Designing a minibinder against a bacterial putative intracellular protease/amidase

The site on this bacterial putative intracellular protease/amidase mixes aromatic and aliphatic side chains with glutamates and arginines, spread over helices and loops. A binder has to cover the greasy parts without stranding the polar groups among them, which lose their water when the surface is buried.

Target sequence: MSGTIDVHGRPKRVLLLASNPAVSSTTGWPVGFWWAELTHPYWEFVEAGYEVTVASPDGGALQADSWSDPSDESGYSAHDLLSRGFIASPEHAALVQDTPSLASLDVDAFDAVFLVGGQAPMFTFRHDSRVKELVGGFLADGKVAAVVCHATCVLLDATLPDGELVVAGRTWTGFANSEERYADDYVGTRIQPFWIDDEARVMTGTNFIVHERFRPHAVRHGNLVTGQQQYSGAAAARLVIDALGR

Starting binder, 64 residues: MLEELYELLDKGDKATDEDIARIVELLIAIMKEFGFDSWRAFSEEDLRRDAKRYLEYYVEEMRR

Predicted starting complex, target first:
Amino acid sequence: MSGTIDVHGRPKRVLLLASNPAVSSTTGWPVGFWWAELTHPYWEFVEAGYEVTVASPDGGALQADSWSDPSDESGYSAHDLLSRGFIASPEHAALVQDTPSLASLDVDAFDAVFLVGGQAPMFTFRHDSRVKELVGGFLADGKVAAVVCHATCVLLDATLPDGELVVAGRTWTGFANSEERYADDYVGTRIQPFWIDDEARVMTGTNFIVHERFRPHAVRHGNLVTGQQQYSGAAAARLVIDALGR
Amino acid sequence: MLEELYELLDKGDKATDEDIARIVELLIAIMKEFGFDSWRAFSEEDLRRDAKRYLEYYVEEMRR
């Protein structure tokens, strides 16, 4: 079964899909993608020898959640060296300044899609049939779909082409109530319009799980990979790599 | 704390294993100083790996 030579075939291709910017209807805040959920998977995939394309459903400039920026005054992400370097590097920063749209891409050419979280997905991906159909299509074609953090909101109702929920019969994770409560308590107000954990736990025929807040947690079930929160992006990317190979 | 961190990061590919261990200590201290639960998110191994990537991929690039 093993014993192949060192020469790799063609590079695996991963679509890193981040939400277009939005304004939260719950808080009034500008919201976007979370830096670490893009940059840590990016380097996992690049080091695995994969080709990575960063895109957004509508294309154009992306916006990050302010708390995900290592330079933000909050200090929440001050530890995040990979994102700090990505932002400071003109070559890498350019990847989020004018993204290709889904419509401009041949999505059939990718081996995996990785949905980046942040606050914006709760207002954008949640209601975007293009994103949900992309996930269902990748899974139905035997490709890999990975979804992390608040992007897991799409899994509440994403379906395969035959209409069955993509999570039917699967174990998966998403943003935990304990993590939402921590954020709400810190800010002093309700941040999210609903909690993914609450919605997922009432779904039948699926096995939604969460671990202790703010510990990396990623789950693979067949060709679906999920990550619990903003610190799970690298772990989820490694599970994609396990599924696809180098 | 930040001053020392940036001096160590500026070493790039000349950073020793001892320098990387010190970077990891400083990152943990920074997370604790801000008072968030974020320090729970990382093992020493994860932080070491991130530091090595920063030193390899970004510092030399930014000096160009």

Every structure and outcome here is a prediction, with no measured affinity behind it. Each candidate makes its swaps in the incumbent, the best design so far.

Following F36L/Y58T, the complex is predicted to be less stable, and the starting design stays. Tyr58, on binder helix 3, hydrogen-bonds to target Trp43 and nestles among Leu82, Gly85, Phe86, Ser89 and His92, whereas the short threonine makes no lasting contact. In the binder's loop, leucine at 36 still meets target Tyr76 and Tyr186. Losing the tyrosine ring is the likelier cause, though the swaps are not separated.

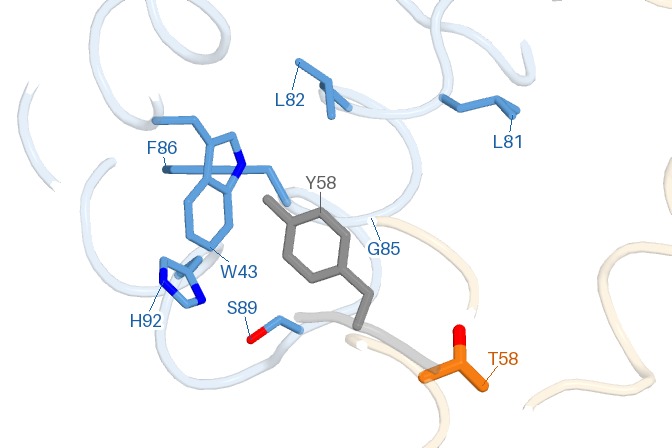
Y58T is shown with the old side chain in gray, the new one in orange and target residues, including Trp43, Phe86 and His92, in blue. In every panel, a dashed line is a polar contact in that particular model; the text counts only contacts that most of the models share.

Binding after I30L is predicted to be about the same, so the swap is not kept. Isoleucine and leucine at this spot on binder helix 2 both merely graze target Ala78, and moving a methyl branch at so loose a contact apparently matters little.

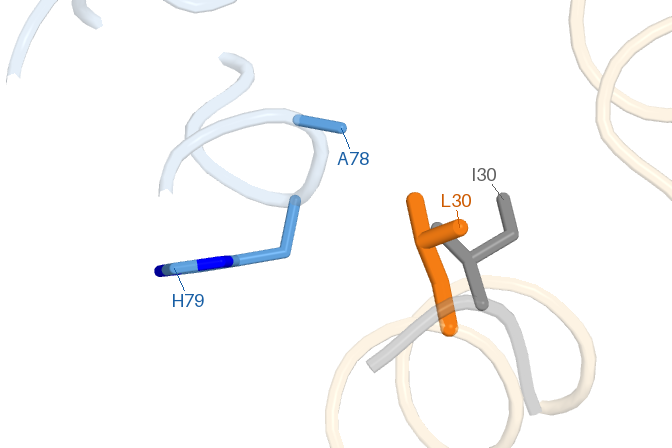
I30L is shown beside target Ala78 and His79.

The predicted effect of A51L on binding, judged against the incumbent, is a reduction. Ala51, on binder helix 3, hardly reaches target Leu81, while leucine rests against it. That added hydrophobic contact does not explain the loss, although the bulk may crowd its neighbors. Alanine stays.

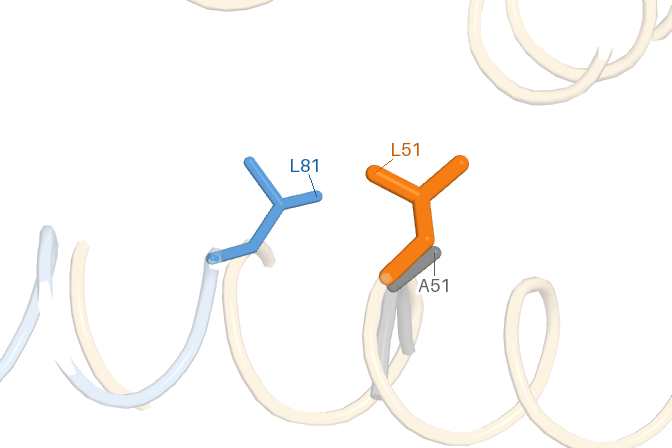
A51L is shown beside target Leu81.

The A41L/Y54R variant's engagement with the target likely fades sharply in the model, and it is dropped. In the incumbent, the binder's loop residue Ala41 lies against target Tyr231, and its Tyr54, on helix 3, covers target Leu81 and Gly85. The variant cannot be placed reliably, so its contacts are unknown. Leucine may be too big for the alanine's space, or charged arginine may suit the nonpolar patch poorly.

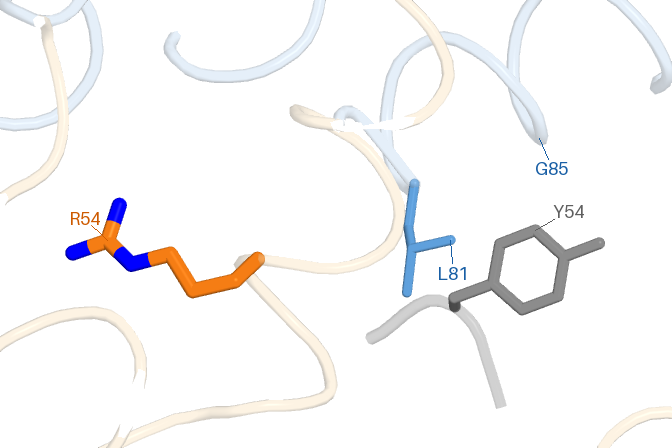
Y54R is shown near target Leu81 and Gly85, with the variant laid onto the earlier design's pose.

Following D37S/Y57L, the modelled complex is less stable, and neither swap is kept. Binder Asp37, in the loop, forms a salt bridge with target Arg213 and a backbone hydrogen bond with Tyr182; serine loses both and only brushes target Phe214. Leucine at binder position 57 still touches target Trp43 but cannot repeat the tyrosine's hydrogen bond to Glu47. Binder Tyr58 also loses its hold on Trp43, so either region could be responsible.

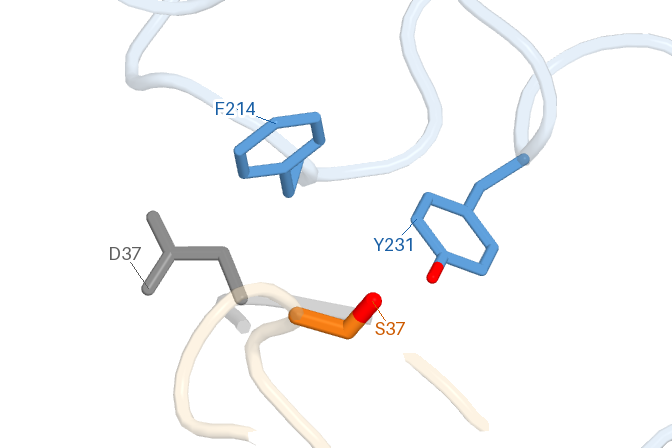
D37S is shown near target Phe214 and Tyr231, with the old binder laid onto the new pose.

Binding after W39A is predicted to be stronger, and this candidate becomes the incumbent. Neither tryptophan nor alanine at this loop position makes a lasting contact with the target, so the gain appears indirect. On binder helix 3, Tyr57 now hydrogen-bonds to target Glu91 and leans on His92, and binder Tyr58 gains a hydrogen bond to that same histidine. Shedding a bulky ring may let the binder seat differently.

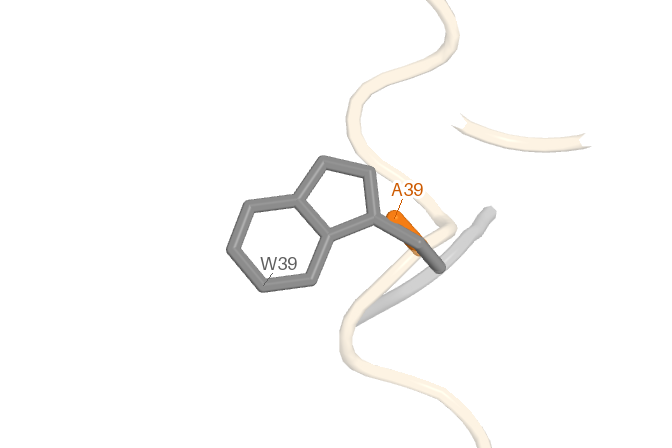
W39A is shown with no target residue close enough to be drawn.

The computed effect of F42Y/D50H on binding is an improvement over the incumbent, and both swaps are carried forward with W39A. In the binder's loop, Tyr42 keeps the phenylalanine's contacts with target His79 and Tyr231 and adds His40. On binder helix 3, His50 keeps target Leu82 and also reaches His40, while binder Phe36 gains target Tyr182 and Phe214. Broader ring packing, or removing a carboxylate from beside a leucine, could explain the gain; neither swap can be credited alone.

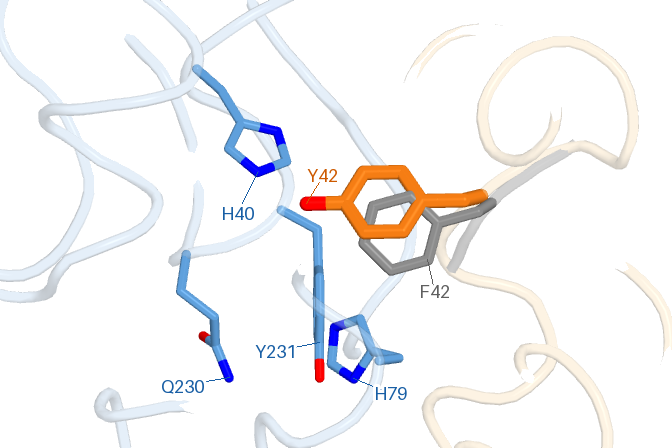
F42Y is shown with target His40, His79, Gln230 and Tyr231.

The D37E/Y54F variant's engagement is expected to fade, so the incumbent stands. Glutamate at binder position 37 preserves the salt bridge to target Arg213 and the backbone bond with Tyr182. Binder Tyr54 by now hydrogen-bonds to target Arg84, and phenylalanine keeps the packing but lacks the hydroxyl for that bond. Binder Tyr58 also loses its bond to target His92. The missing hydroxyl or a loop displaced by the longer acid could be the cost.

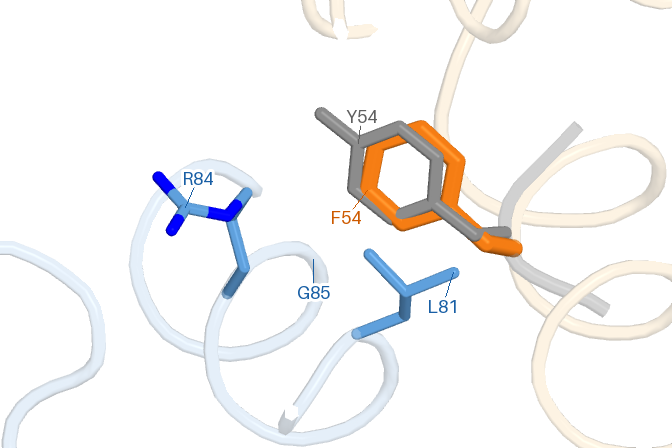
Y54F is shown with target Leu81, Arg84 and Gly85.

Following Y57H, the complex is computed to be less stable, and tyrosine is retained. Binder Tyr57 spans target Trp43 and His92 and hydrogen-bonds to Glu91. The smaller histidine keeps Trp43 but bonds to target Glu47 instead, and binder Phe36 slips away from target Tyr182 and Phe214. The position seems to need tyrosine's reach as well as a polar ring.

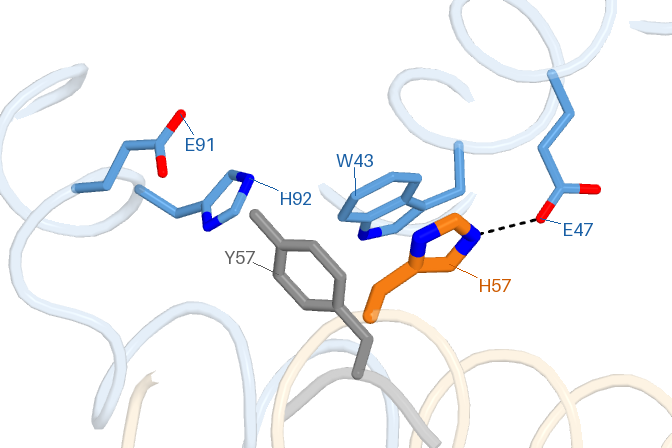
Y57H is shown with target Trp43, Glu47, Glu91 and His92.

Predicted binding after Y6E/R53Y is about the same, leaving the incumbent in place. On binder helix 1, glutamate turns Tyr6's packing against target Arg84 into a salt bridge. On helix 3, tyrosine keeps binder Arg53's contacts with target Trp43 and Leu82 but gives up its salt bridge to Glu47. The changes may cancel, or each may matter little.

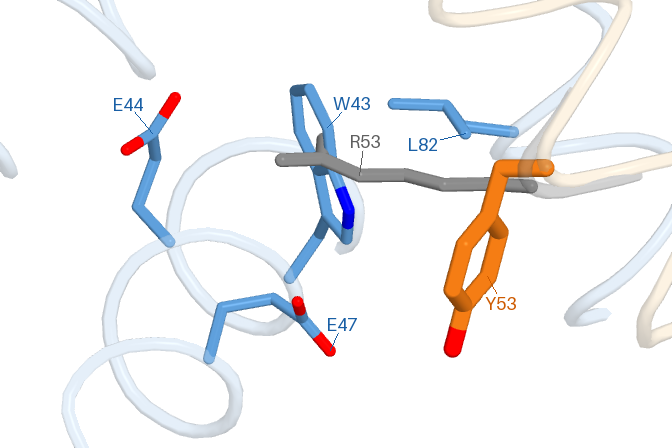
R53Y is shown with target Trp43, Glu44, Glu47 and Leu82.

The modelled effect of R40G/Y54F on binding is roughly neutral, and the pair is not adopted. Binder Arg40 pairs with target Glu212 but sits near the like charge of Arg215. Glycine removes both interactions, and binder Asp37 and Ala39 gain backbone hydrogen bonds with that target arginine. Binder Phe54 again forfeits the bond to target Arg84. Either this loss is cheap, which would implicate D37E earlier, or the loop's new bonds offset it.

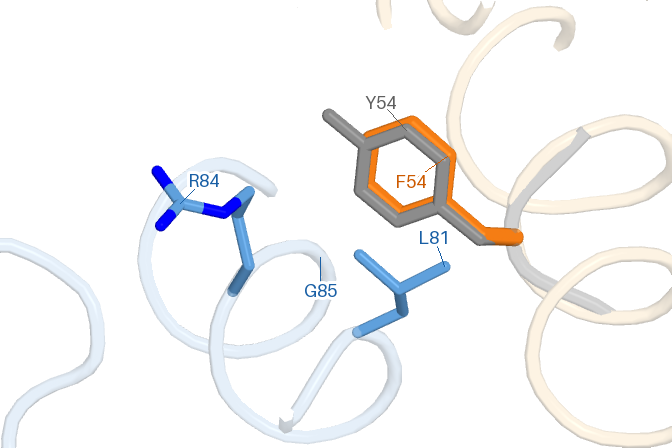
Y54F is shown in this candidate beside target Leu81, Arg84 and Gly85.

The L27Y/A41V variant's engagement is predicted to fade greatly, and it is set aside. On binder helix 2, Tyr27 keeps the leucine's contacts with target His79 and Leu81 and adds a hydrogen bond to Arg84, while binder Val41 still meets target Tyr231. However, binder Tyr6, Leu9 and Ile30 lose target Arg84, Leu81 and Ala78, respectively. Extra bulk at either position may prop the first two helices away from the surface.

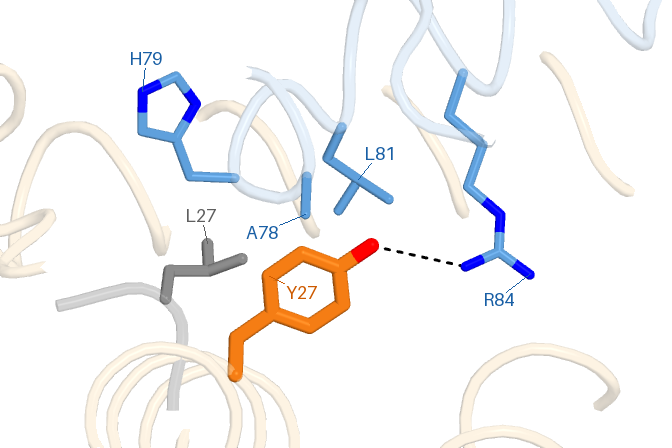
L27Y is shown with target Ala78, His79, Leu81 and Arg84.

Following Y6F, the predicted complex is less stable, so binder Tyr6 stays. Both rings lie against target Arg84, and the local contacts do not explain the difference. Elsewhere, binder Tyr54 and Tyr58 lose their hydrogen bonds to target Arg84 and His92, respectively. Since glutamate is tolerated here alongside R53Y, a polar tip may help position the target arginine.

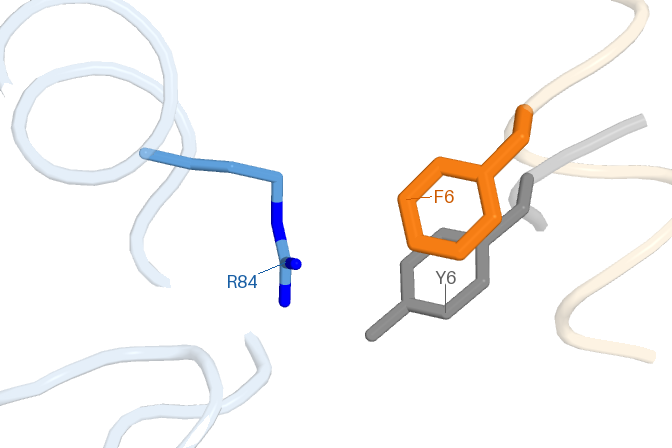
Y6F is shown beside target Arg84.

Binding after F34N is computed to be about the same, and the incumbent is unchanged. Phe34, on binder helix 2, rests on target Gly75; asparagine keeps that contact and hydrogen-bonds to the glycine's backbone. Some packing is lost elsewhere, including binder Ile30 against target His79, which may offset the new bond.

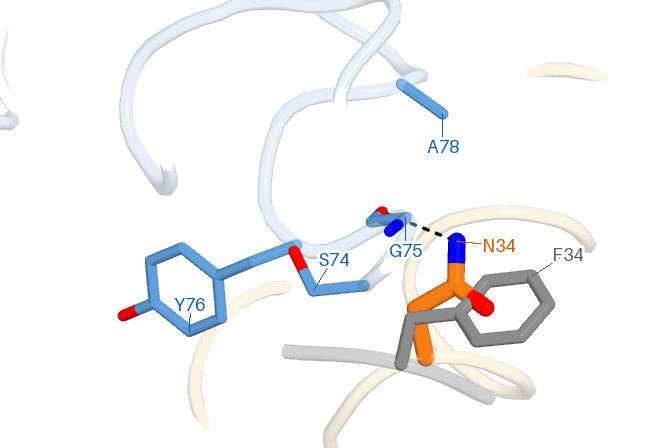
F34N is shown with target Ser74, Gly75, Tyr76 and Ala78.

The predicted effect of Y6E/Y58L on binding is a large reduction, and the candidate is discarded. Neither new side chain holds a contact, so binder position 6 releases target Arg84, and binder position 58 loses its packing and its hydrogen bonds to target Trp43 and His92. Y6E appears earlier in a neutral pair, whereas both candidates lacking Tyr58 fare worse, which points to Y58L without isolating it.

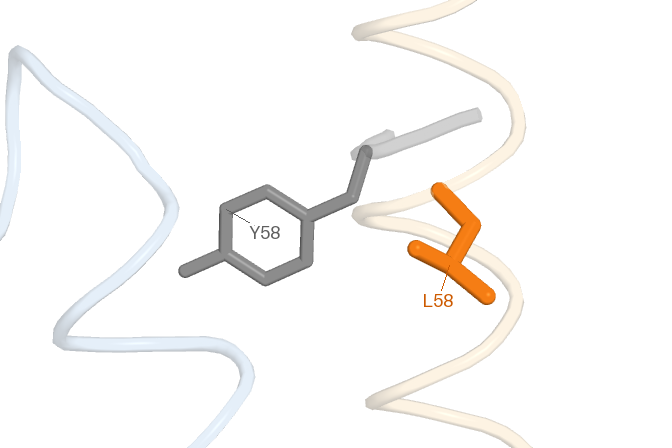
Y58L is shown with the old binder laid onto the new pose and no target residue close enough to be drawn.

The best design overall is W39A/F42Y/D50H, which has a confidently modelled interface and is predicted to bind far better than the start.

Its sequence: MLEELYELLDKGDKATDEDIARIVELLIAIMKEFGFDSARAYSEEDLRRHAKRYLEYYVEEMRR

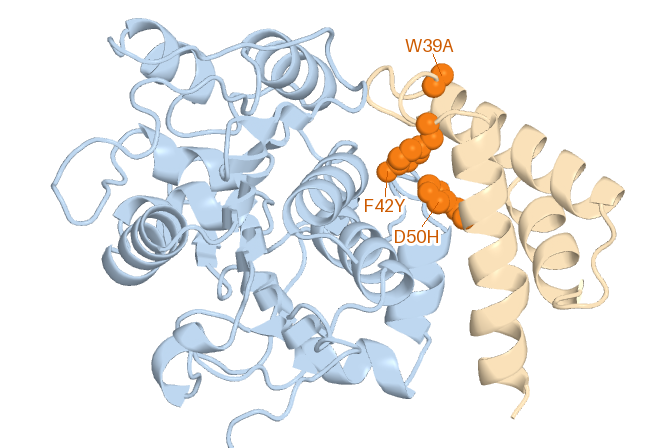
The whole final complex is shown with the target in pale blue, the binder in pale orange and the side chains that differ from the start as orange spheres.

The predictions favor a binder whose third helix presents aromatic rings with polar tips. Binder Tyr57 and Tyr58 appear to carry the patch around target Trp43 and His92, and every candidate that shortens either does worse. Binder position 54 seems to suit a ring over target Leu81 and Gly85, and position 6 does better with tyrosine than phenylalanine beside target Arg84. Binder Tyr42 and His50 are favored together at target His40. In the binder's loop, the predictions prefer alanine to tryptophan at 39 and, less certainly, aspartate at 37 facing target Arg213.

Binder positions 30 and 34 tolerate the swaps tried, as do 40 and 53 within their pairs. The predictions argue against enlarging binder Ala51 and, from paired swaps only, against more bulk at 27 or 41 and arginine at 54. An added contact deserves caution when it comes at the expense of contacts elsewhere.